# Fitting a helical minibinder to a bacterial PTS IIB component

This site posed a problem of mixed chemistry: an exposed helix rich in leucine, isoleucine, methionine and alanine lay beside a polar patch with both charges and open backbone groups. A binder had to accommodate both kinds of surface at once. The target was the IIB component of a bacterial mannose/fructose/sorbose family phosphotransferase system (PTS), and the binder was a 63-residue design with two helices. All structures and binding effects here were computed rather than measured, and may be mistaken.

Target sequence: MITLVRVDNRLIHGQVVEAWLPFLKVSRVVVADDEAASSPLIRAAMALAVQSAIEVQILPLSQVDFAALSKDGVRTLVLLRDVASVPFAHAHGLAMDELNLGNVHFGTGRRQVSPSVFLAEAELTTLQQLADQGVRVAARAVPAEKPVDLPDLRERWAKAG

Starting binder: QEDEELYEEFQKAAEYLYKNFKEAIDDDDDDADERRRERLRDSFRENFRRLRRIYEEFRREQQ

In silico complex, binder last:
């Protein structure tokens, strides 16, 4: 059972470990990211950040069986590094009633739309396409934060220009 | 050659742990619980020791 799909440029870090993991009561964290998966020591460092009772998988995007994760009944947080990776996971069977934008850092062409989220126009287009397919998109860095939904994110993006 | 690449990878992994620790500490407001900060420091020290042991095992197996 997928409890959350989250975009986070930092993947596993303090907001995830200390806030999201306890809140979601997950038994498994899956990081689907080519860069993180390519380094055994980076994988070890990420796994060490998580309590030993929680299973951690760190795999290249194309090697994650998203459909199987969605069906096996294990409470799972799925982490993706960027918005651009989400359509692949969605198309390959990741159960995604909602998409959490947690941390998307400053970058070329991005404008700030929440304290922790910067988006480029191409990313807004991708998010709108997901929303048109029934995915509820919202920015929310930690569980205590009020979510900012996609219409509000788009308005903020337009005003930040 | 392989030893240098493995050590550089260890340095990147250690930096990853440190950055996460620093951000957790820096995200505390002024009234943050000192026991929480102490737990974060202890967790970082323990995780760094474990990462170093994993690195040493990889290095030994490369030989």

Binder helix 1 initially ran from target L41 to the loop carrying target R10, I12 and H13, while helix 2 lay against target P40, L41 and L48. Each mutant was made from the best design so far, called the baseline, and compared with it. Residues belong to the binder unless marked as the target's.

## Along the contact face of helix 1

The binder was altered by E9F/L17F, and its predicted grip on the target loosened greatly. E9 had hydrogen-bonded to target S39, and L17 had rested on target A45. The mutant could not be placed reliably, so its contacts were unknown. Phenylalanine cannot replace that hydrogen bond and needs more room than leucine, so either substitution could have been responsible.

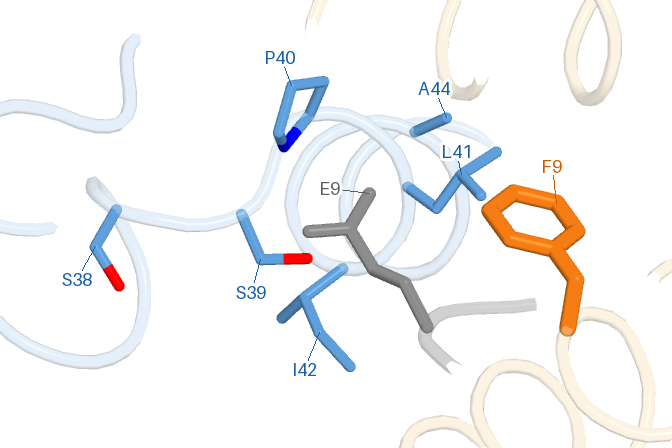
E9F is overlaid on the earlier design's pose near target S39, L41 and I42, with the old side chain gray, the new one orange and target residues blue. Dashes in these pictures mark polar contacts in a single prediction; the text goes by what most predictions agree on, which may be fewer bonds.

Compared with the baseline, the D27M/R52Y mutant showed a gain in predicted affinity. D27 had lacked a lasting partner, whereas M27 lay against target G14, Q15 and E18. Position 52 made no consistent contact as either residue. Elsewhere, E23 picked up target H13 and L6 lost target L41. Replacing an acid near a target glutamate with a flexible, neutral chain plausibly helped, although neither substitution was tested alone. Both were carried forward.

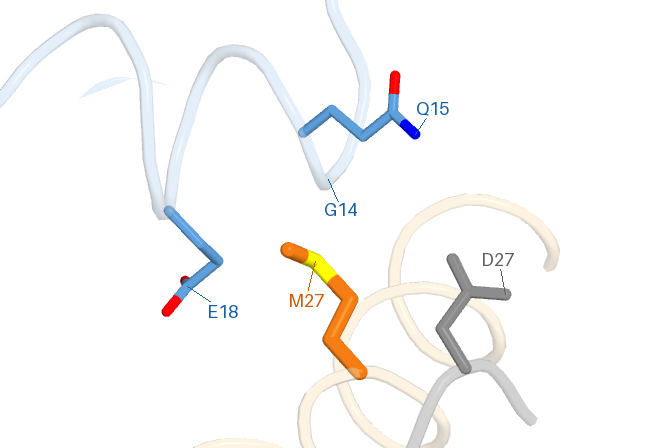
D27M is shown with target G14, Q15 and E18.

With N20V in place, predicted binding rose, and this mutant became the baseline. N20 had touched target H13 and hydrogen-bonded to target R10 and the backbone of target I12. Valine gave up those bonds, kept target H13 and reached target A49. L17 also gained target L48 and A49, and L51 gained target A45, while E23 lost its packing against target H13. A buried amide must shed water to form its hydrogen bonds, so nonpolar packing was probably the better bargain here.

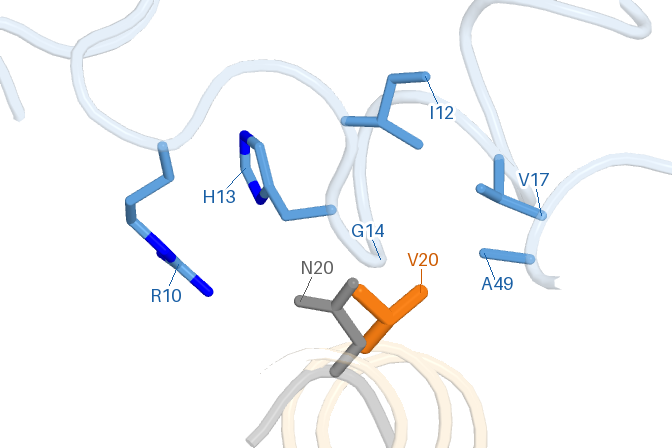
N20V is shown among target R10, I12, H13, V17 and A49.

Computationally, the E9K/F10W/R36K mutant bound far less favorably than the baseline. K9 lost the hydrogen bond to target S39 and only grazed target L41, as position 10 did before and after. K36 preserved the salt bridge from R36 to target E18, although A24 lost contact with that glutamate. The charge reversal at position 9 was the clearest suspect, but it was not isolated.

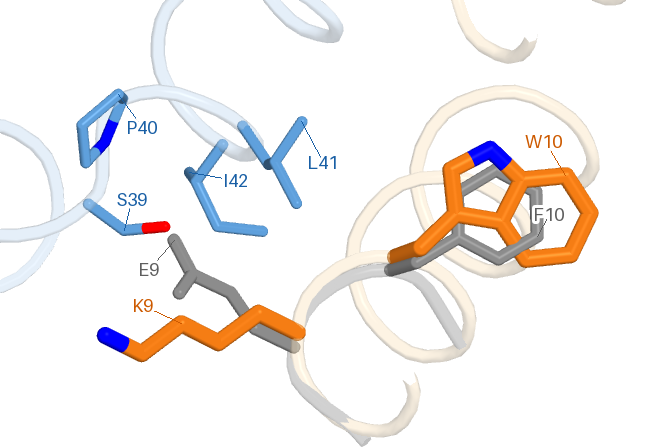
E9K and F10W are shown beside target S39, P40, L41 and I42.

The calculations indicated that Y16L/D33A/R35E favored complex formation, and all three substitutions joined the baseline. Y16 had touched target M46 and hydrogen-bonded to the backbone of target R10 and I12, whereas L16 sat against target A45 and M46. Positions 33 and 35 had no stable target contact in either form. L6 regained target L41 and V20 reached target V17, while the contacts of L17 with target A45, E23 with target H13 and M27 with target Q15 disappeared. Leucine may have suited the nonpolar helix better, but the other substitutions could have contributed through the binder's own fold.

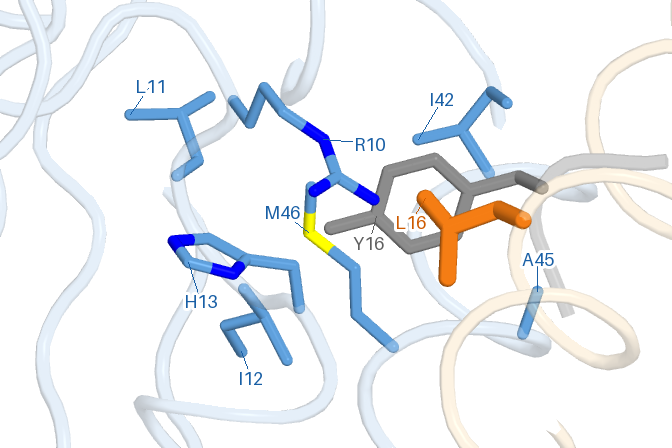
Y16L is shown with target R10, I12, A45 and M46.

Introducing F10Y left the modelled grip about as it was, and the substitution was not kept. Both rings only brushed target L41. L16 gained target I42, and E23 stopped packing against target G14. The added hydroxyl probably mattered little at the edge of the interface.

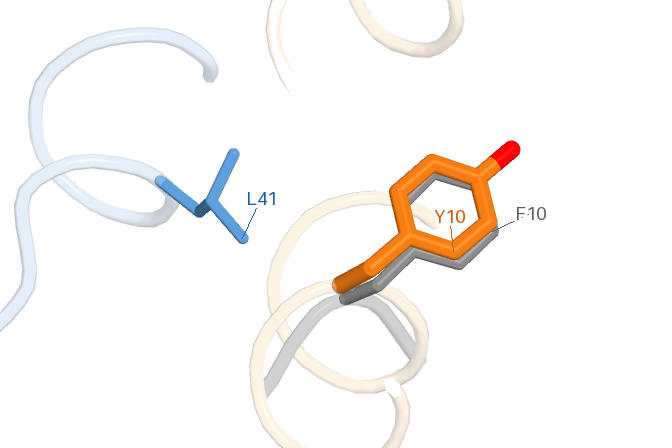
F10Y is shown next to target L41.

Relative to the baseline, L17D/A24L showed a large loss of predicted affinity. L17 had covered target L48 and A49, but D17 touched only target A45. L24 kept the alanine's contact with target E18 and added target G14. L6, V20 and L51 also lost packing, although I54 gained target L41. The likeliest cost was a carboxylate held against a nonpolar surface without a compensating charge, though L24 could not be cleared.

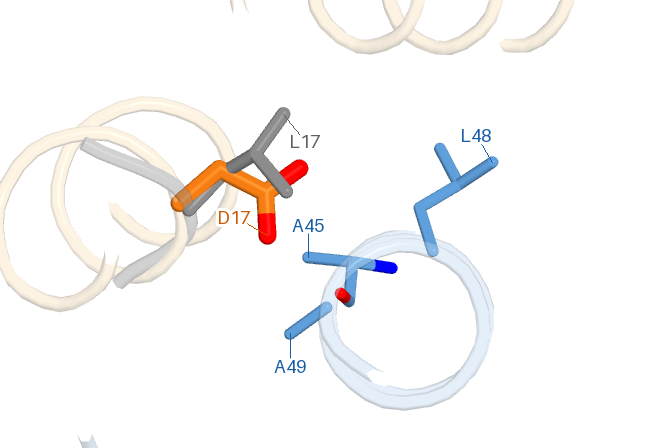
L17D is shown facing target A45, L48 and A49.

With V20E/F21Y/F58Y in place, predicted binding fell. E20 retained the valine's contacts with target H13, V17 and A49, but brought a negative charge close to target E18. Y21 lost the phenylalanine's glancing contact with target L48 and A49, and Y58 kept target P40 while releasing target L41. New hydrogen bonds from E23 to target H13 and the backbone of target Q15 did not rescue the mutant. Repulsion and thinner packing were both plausible causes.

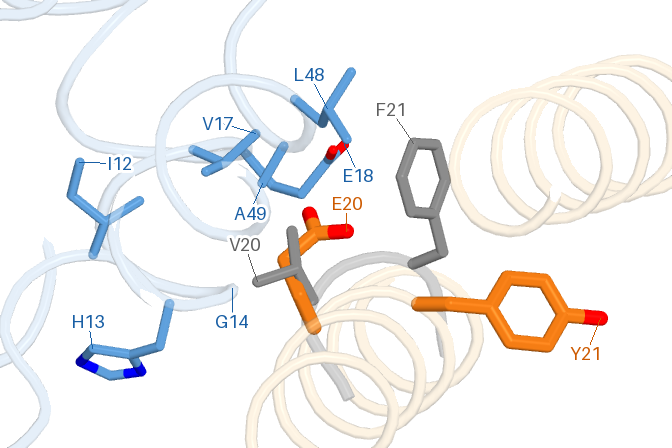
V20E and F21Y are shown with target H13, V17, E18, L48 and A49.

In the calculations, V20T/E23L/A24Y bound much less favorably than the baseline, and no trustworthy arrangement emerged. Previously, V20 had nestled among target H13, V17 and A49, and A24 had touched target E18. E23 had formed a salt bridge with target R10 and a hydrogen bond to the backbone of target G14. A leucine side chain can make neither, although the new hydroxyl at 20 or the large ring at 24 might also have hurt.

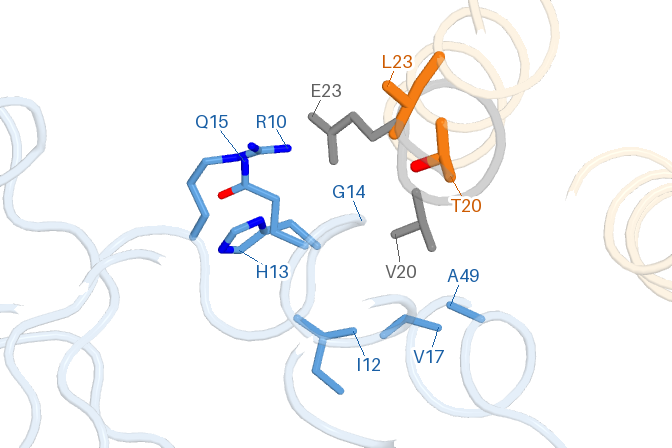
V20T and E23L are overlaid on the earlier pose near target R10, H13, G14 and V17.

The modelling indicated that F10T/A13E/V20I strongly disfavored complex formation. F10 had been peripheral, A13 had sat against target L41 and I42, and V20 had bridged target H13, V17 and A49. The mutant had no dependable binding geometry. Replacing a methyl group with a long acid at position 13 looked the most disruptive change, but that was a chemical inference only.

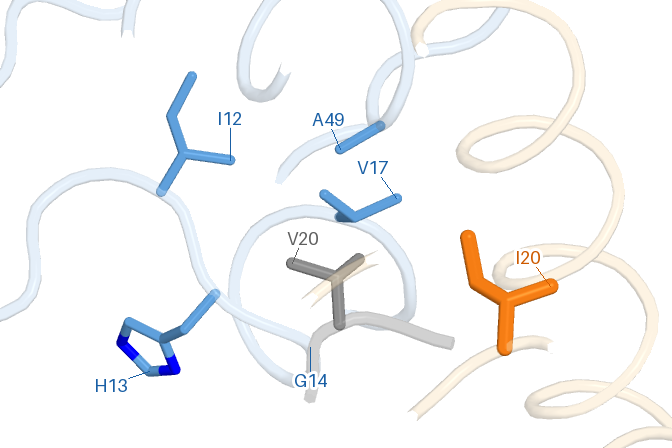
V20I is overlaid on the earlier pose beside target I12, H13, V17 and A49.

## Around target A45, L48 and A49

The binder was altered by L51M alone, and its predicted grip loosened. L51 had contacted target A45 and L48. M51 kept both and extended to target L41 and A44, while L6 lost target L41. The wider reach did not explain the decline. Methionine may have fitted less snugly, or paid more to immobilize its flexible chain.

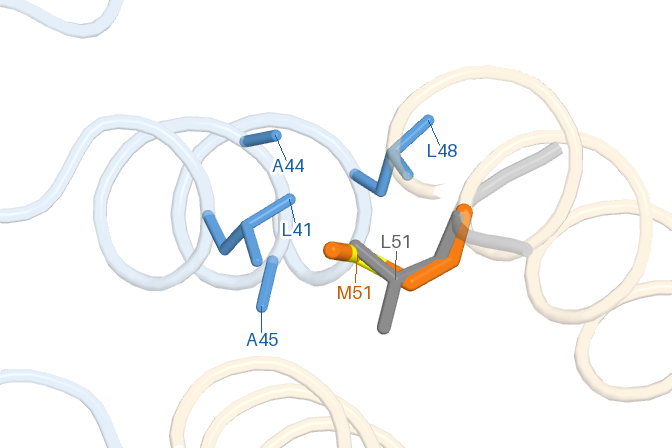
L51M is shown against target L41, A44, A45 and L48.

Against the baseline, V20L showed essentially no change in predicted affinity, so valine stayed. L20 preserved the contacts with target H13, V17 and A49 and added target I12. Among other shifts, L17 traded target L48 and A49 for target A45. The site apparently had room for a larger aliphatic residue, with gains and losses roughly cancelling.

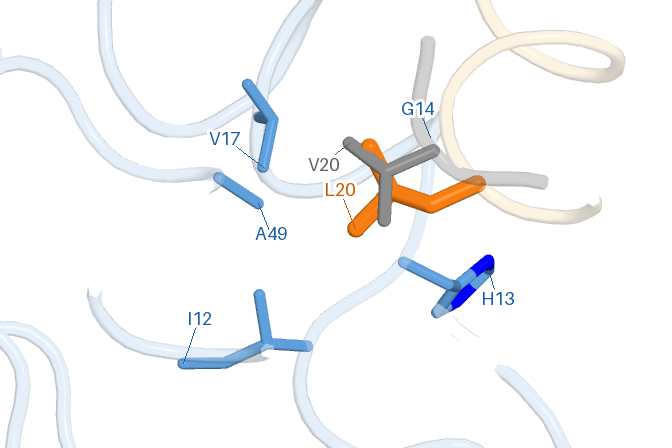
V20L is shown among target I12, H13, V17 and A49.

## The binder's loop and the helix leading into it

With D28A in place, computed binding stayed level, and the baseline was retained. Neither residue at this loop position engaged the target consistently. Contacts shifted elsewhere, including M27 regaining target Q15, but removing this acid brought no evident benefit.

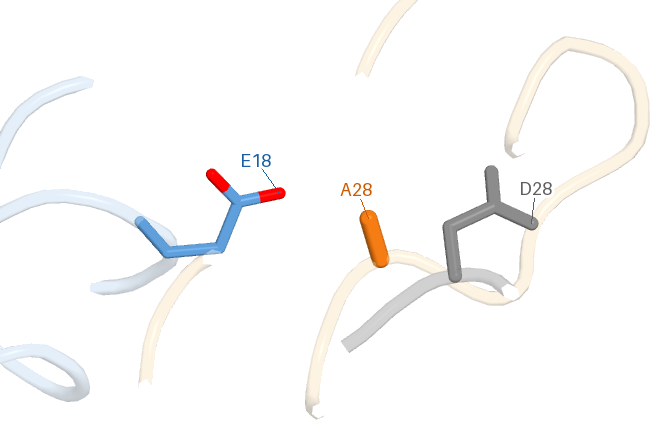
D28A is shown with target E18.

Computationally, L16N/Y55W bound far less favorably than the baseline. L16 had covered target A45 and M46, and Y55 had leaned on target L41. The mutant's placement was too uncertain to read. Asparagine could have left an unsatisfied amide against nonpolar side chains, or tryptophan could have crowded target L41.

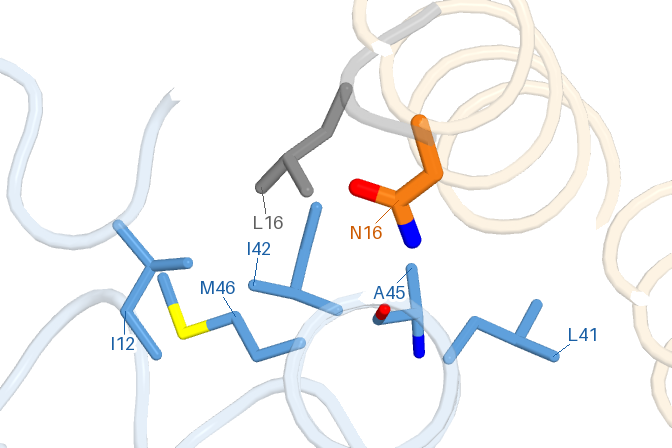
L16N is overlaid on the earlier pose near target I42, A45 and M46.

The calculations indicated that A13V/E23K strongly disfavored the complex, and they gave no reliable docking. A13 had fitted against target L41 and I42, where a branched valine might have been too bulky. E23 had paired with target R10 and the backbone of target G14, so lysine would have put a positive charge beside an arginine. Either explanation could have been sufficient.

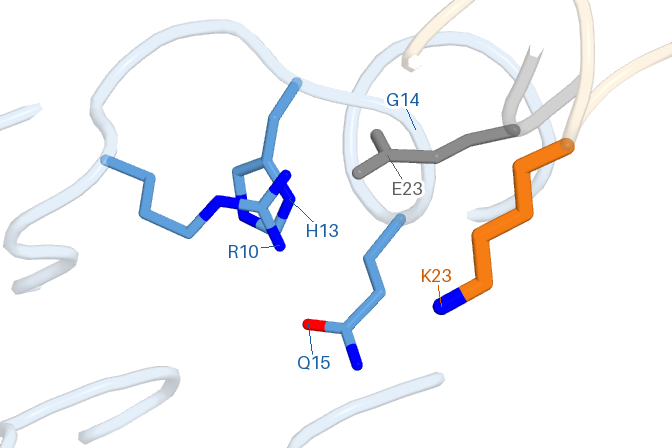
E23K is shown with target R10, H13, G14 and Q15.

Changing the binder by A24Q/I25L kept its predicted grip about the same, and neither substitution was adopted. Q24 preserved the alanine's packing against target E18 and added a hydrogen bond to it, while position 25 remained without a regular partner. L17 and M27 gained contacts as L51 and I54 lost some. The new bond may have been worth little more than the bonds to water that it replaced.

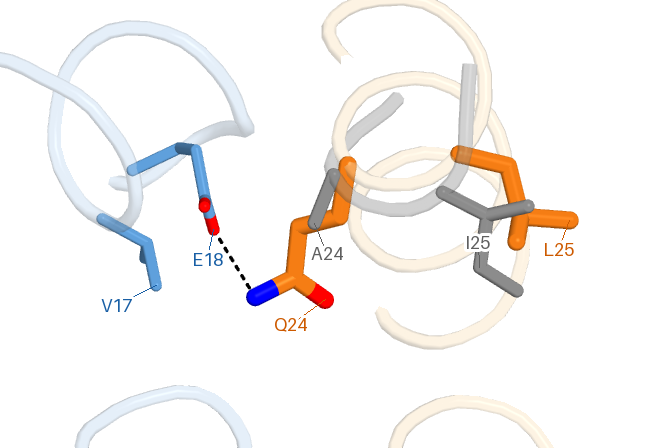
A24Q and I25L are shown near target V17 and E18.

## Around target P40 and L41

Compared with the baseline, E9I/I54S/F58I lost predicted affinity. I9 exchanged the hydrogen bond to target S39 for contact with target L41. S54 gave up the isoleucine's hold on target A44 and merely skimmed target L41, and I58 kept target L41 but lost target P40. Both the missing bond and the reduced cover from helix 2 could have contributed.

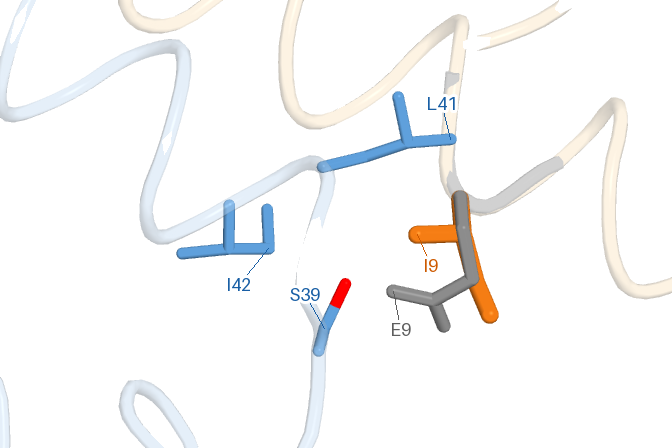
E9I is shown beside target S39, L41 and I42.

With L6Q/A13Q/F58V in place, predicted binding fell sharply, and the mutant found no convincing position on the target. All three original residues had touched target L41, with A13 also meeting target I42 and F58 meeting target P40. Two polar amides and a shortened side chain probably dismantled this nonpolar cluster.

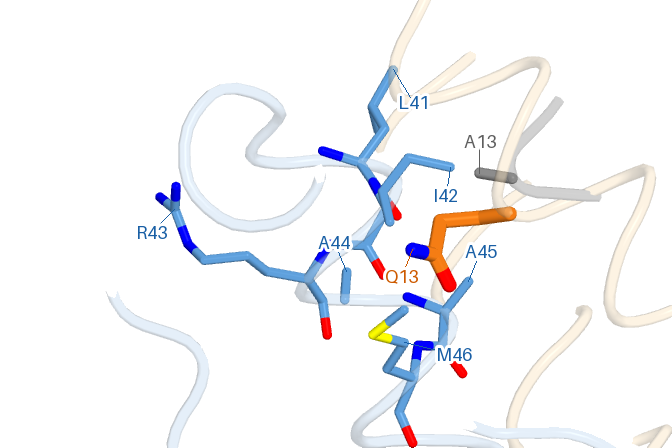
A13Q is overlaid on the earlier pose against target L41, I42 and A45.

By calculation, A24Q/Y55M bound comparably to the baseline and was not carried forward. This time Q24 lay against target G14 and V17, whereas A24 had touched target E18. M55 preserved the tyrosine's contact with target L41, which suggested that an aromatic ring was not essential there.

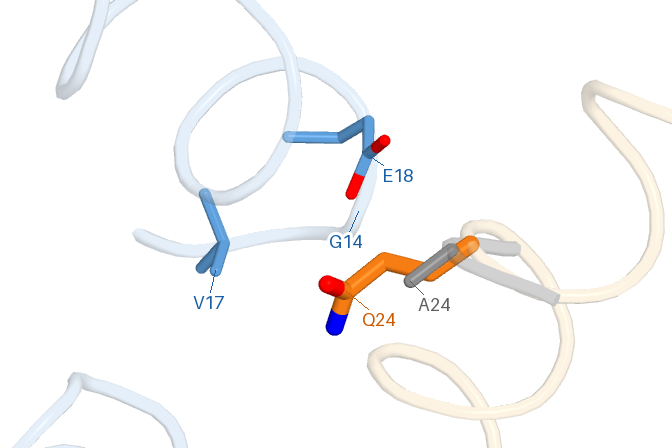
A24Q is shown with target G14, V17 and E18.

## The whole interface

The best design carried Y16L/N20V/D27M/D33A/R35E/R52Y. It was predicted to bind far better than the starting design, and its interface was modelled with confidence.

Final binder: QEDEELYEEFQKAAELLYKVFKEAIDMDDDDAAEERRERLRDSFRENFRRLYRIYEEFRREQQ

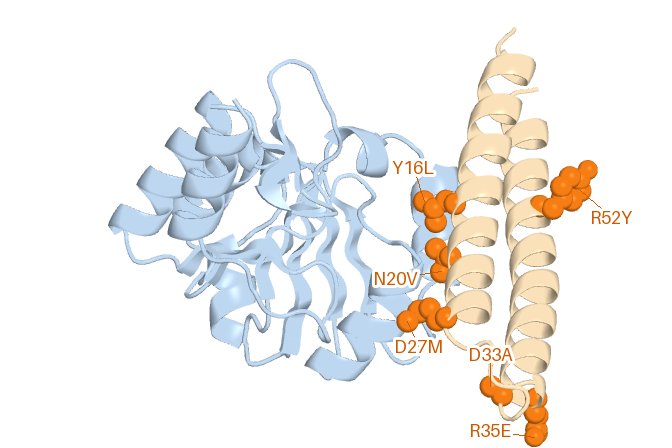
The final complex is shown with the target pale blue, the binder pale orange and the side chains that differ from the start as orange spheres.

The predictions favored an aliphatic core over the target helix running from P40 to A49: a small A13, leucines at 16, 17 and 51, and valine or leucine at 20. N20V was the only improvement isolated by a single substitution. L6, I54, Y55 and F58 extended the cover around target P40, L41 and A44, while N47 and R50 met target L48. At the rim, the favored design matched polar partners, with E9 on target S39, E23 on target R10 and G14, and R36 on target E18 beside a neutral M27. Positions 10, 24, 25, 28 and 55 each tolerated some change.

The predictions argued against methionine at 51, even though it reached more of the target. On the weaker evidence of combined substitutions, they also favored avoiding larger residues at 13, charges or amides in the core, smaller side chains at 54 and 58, and removal of the acids at 9 and 23.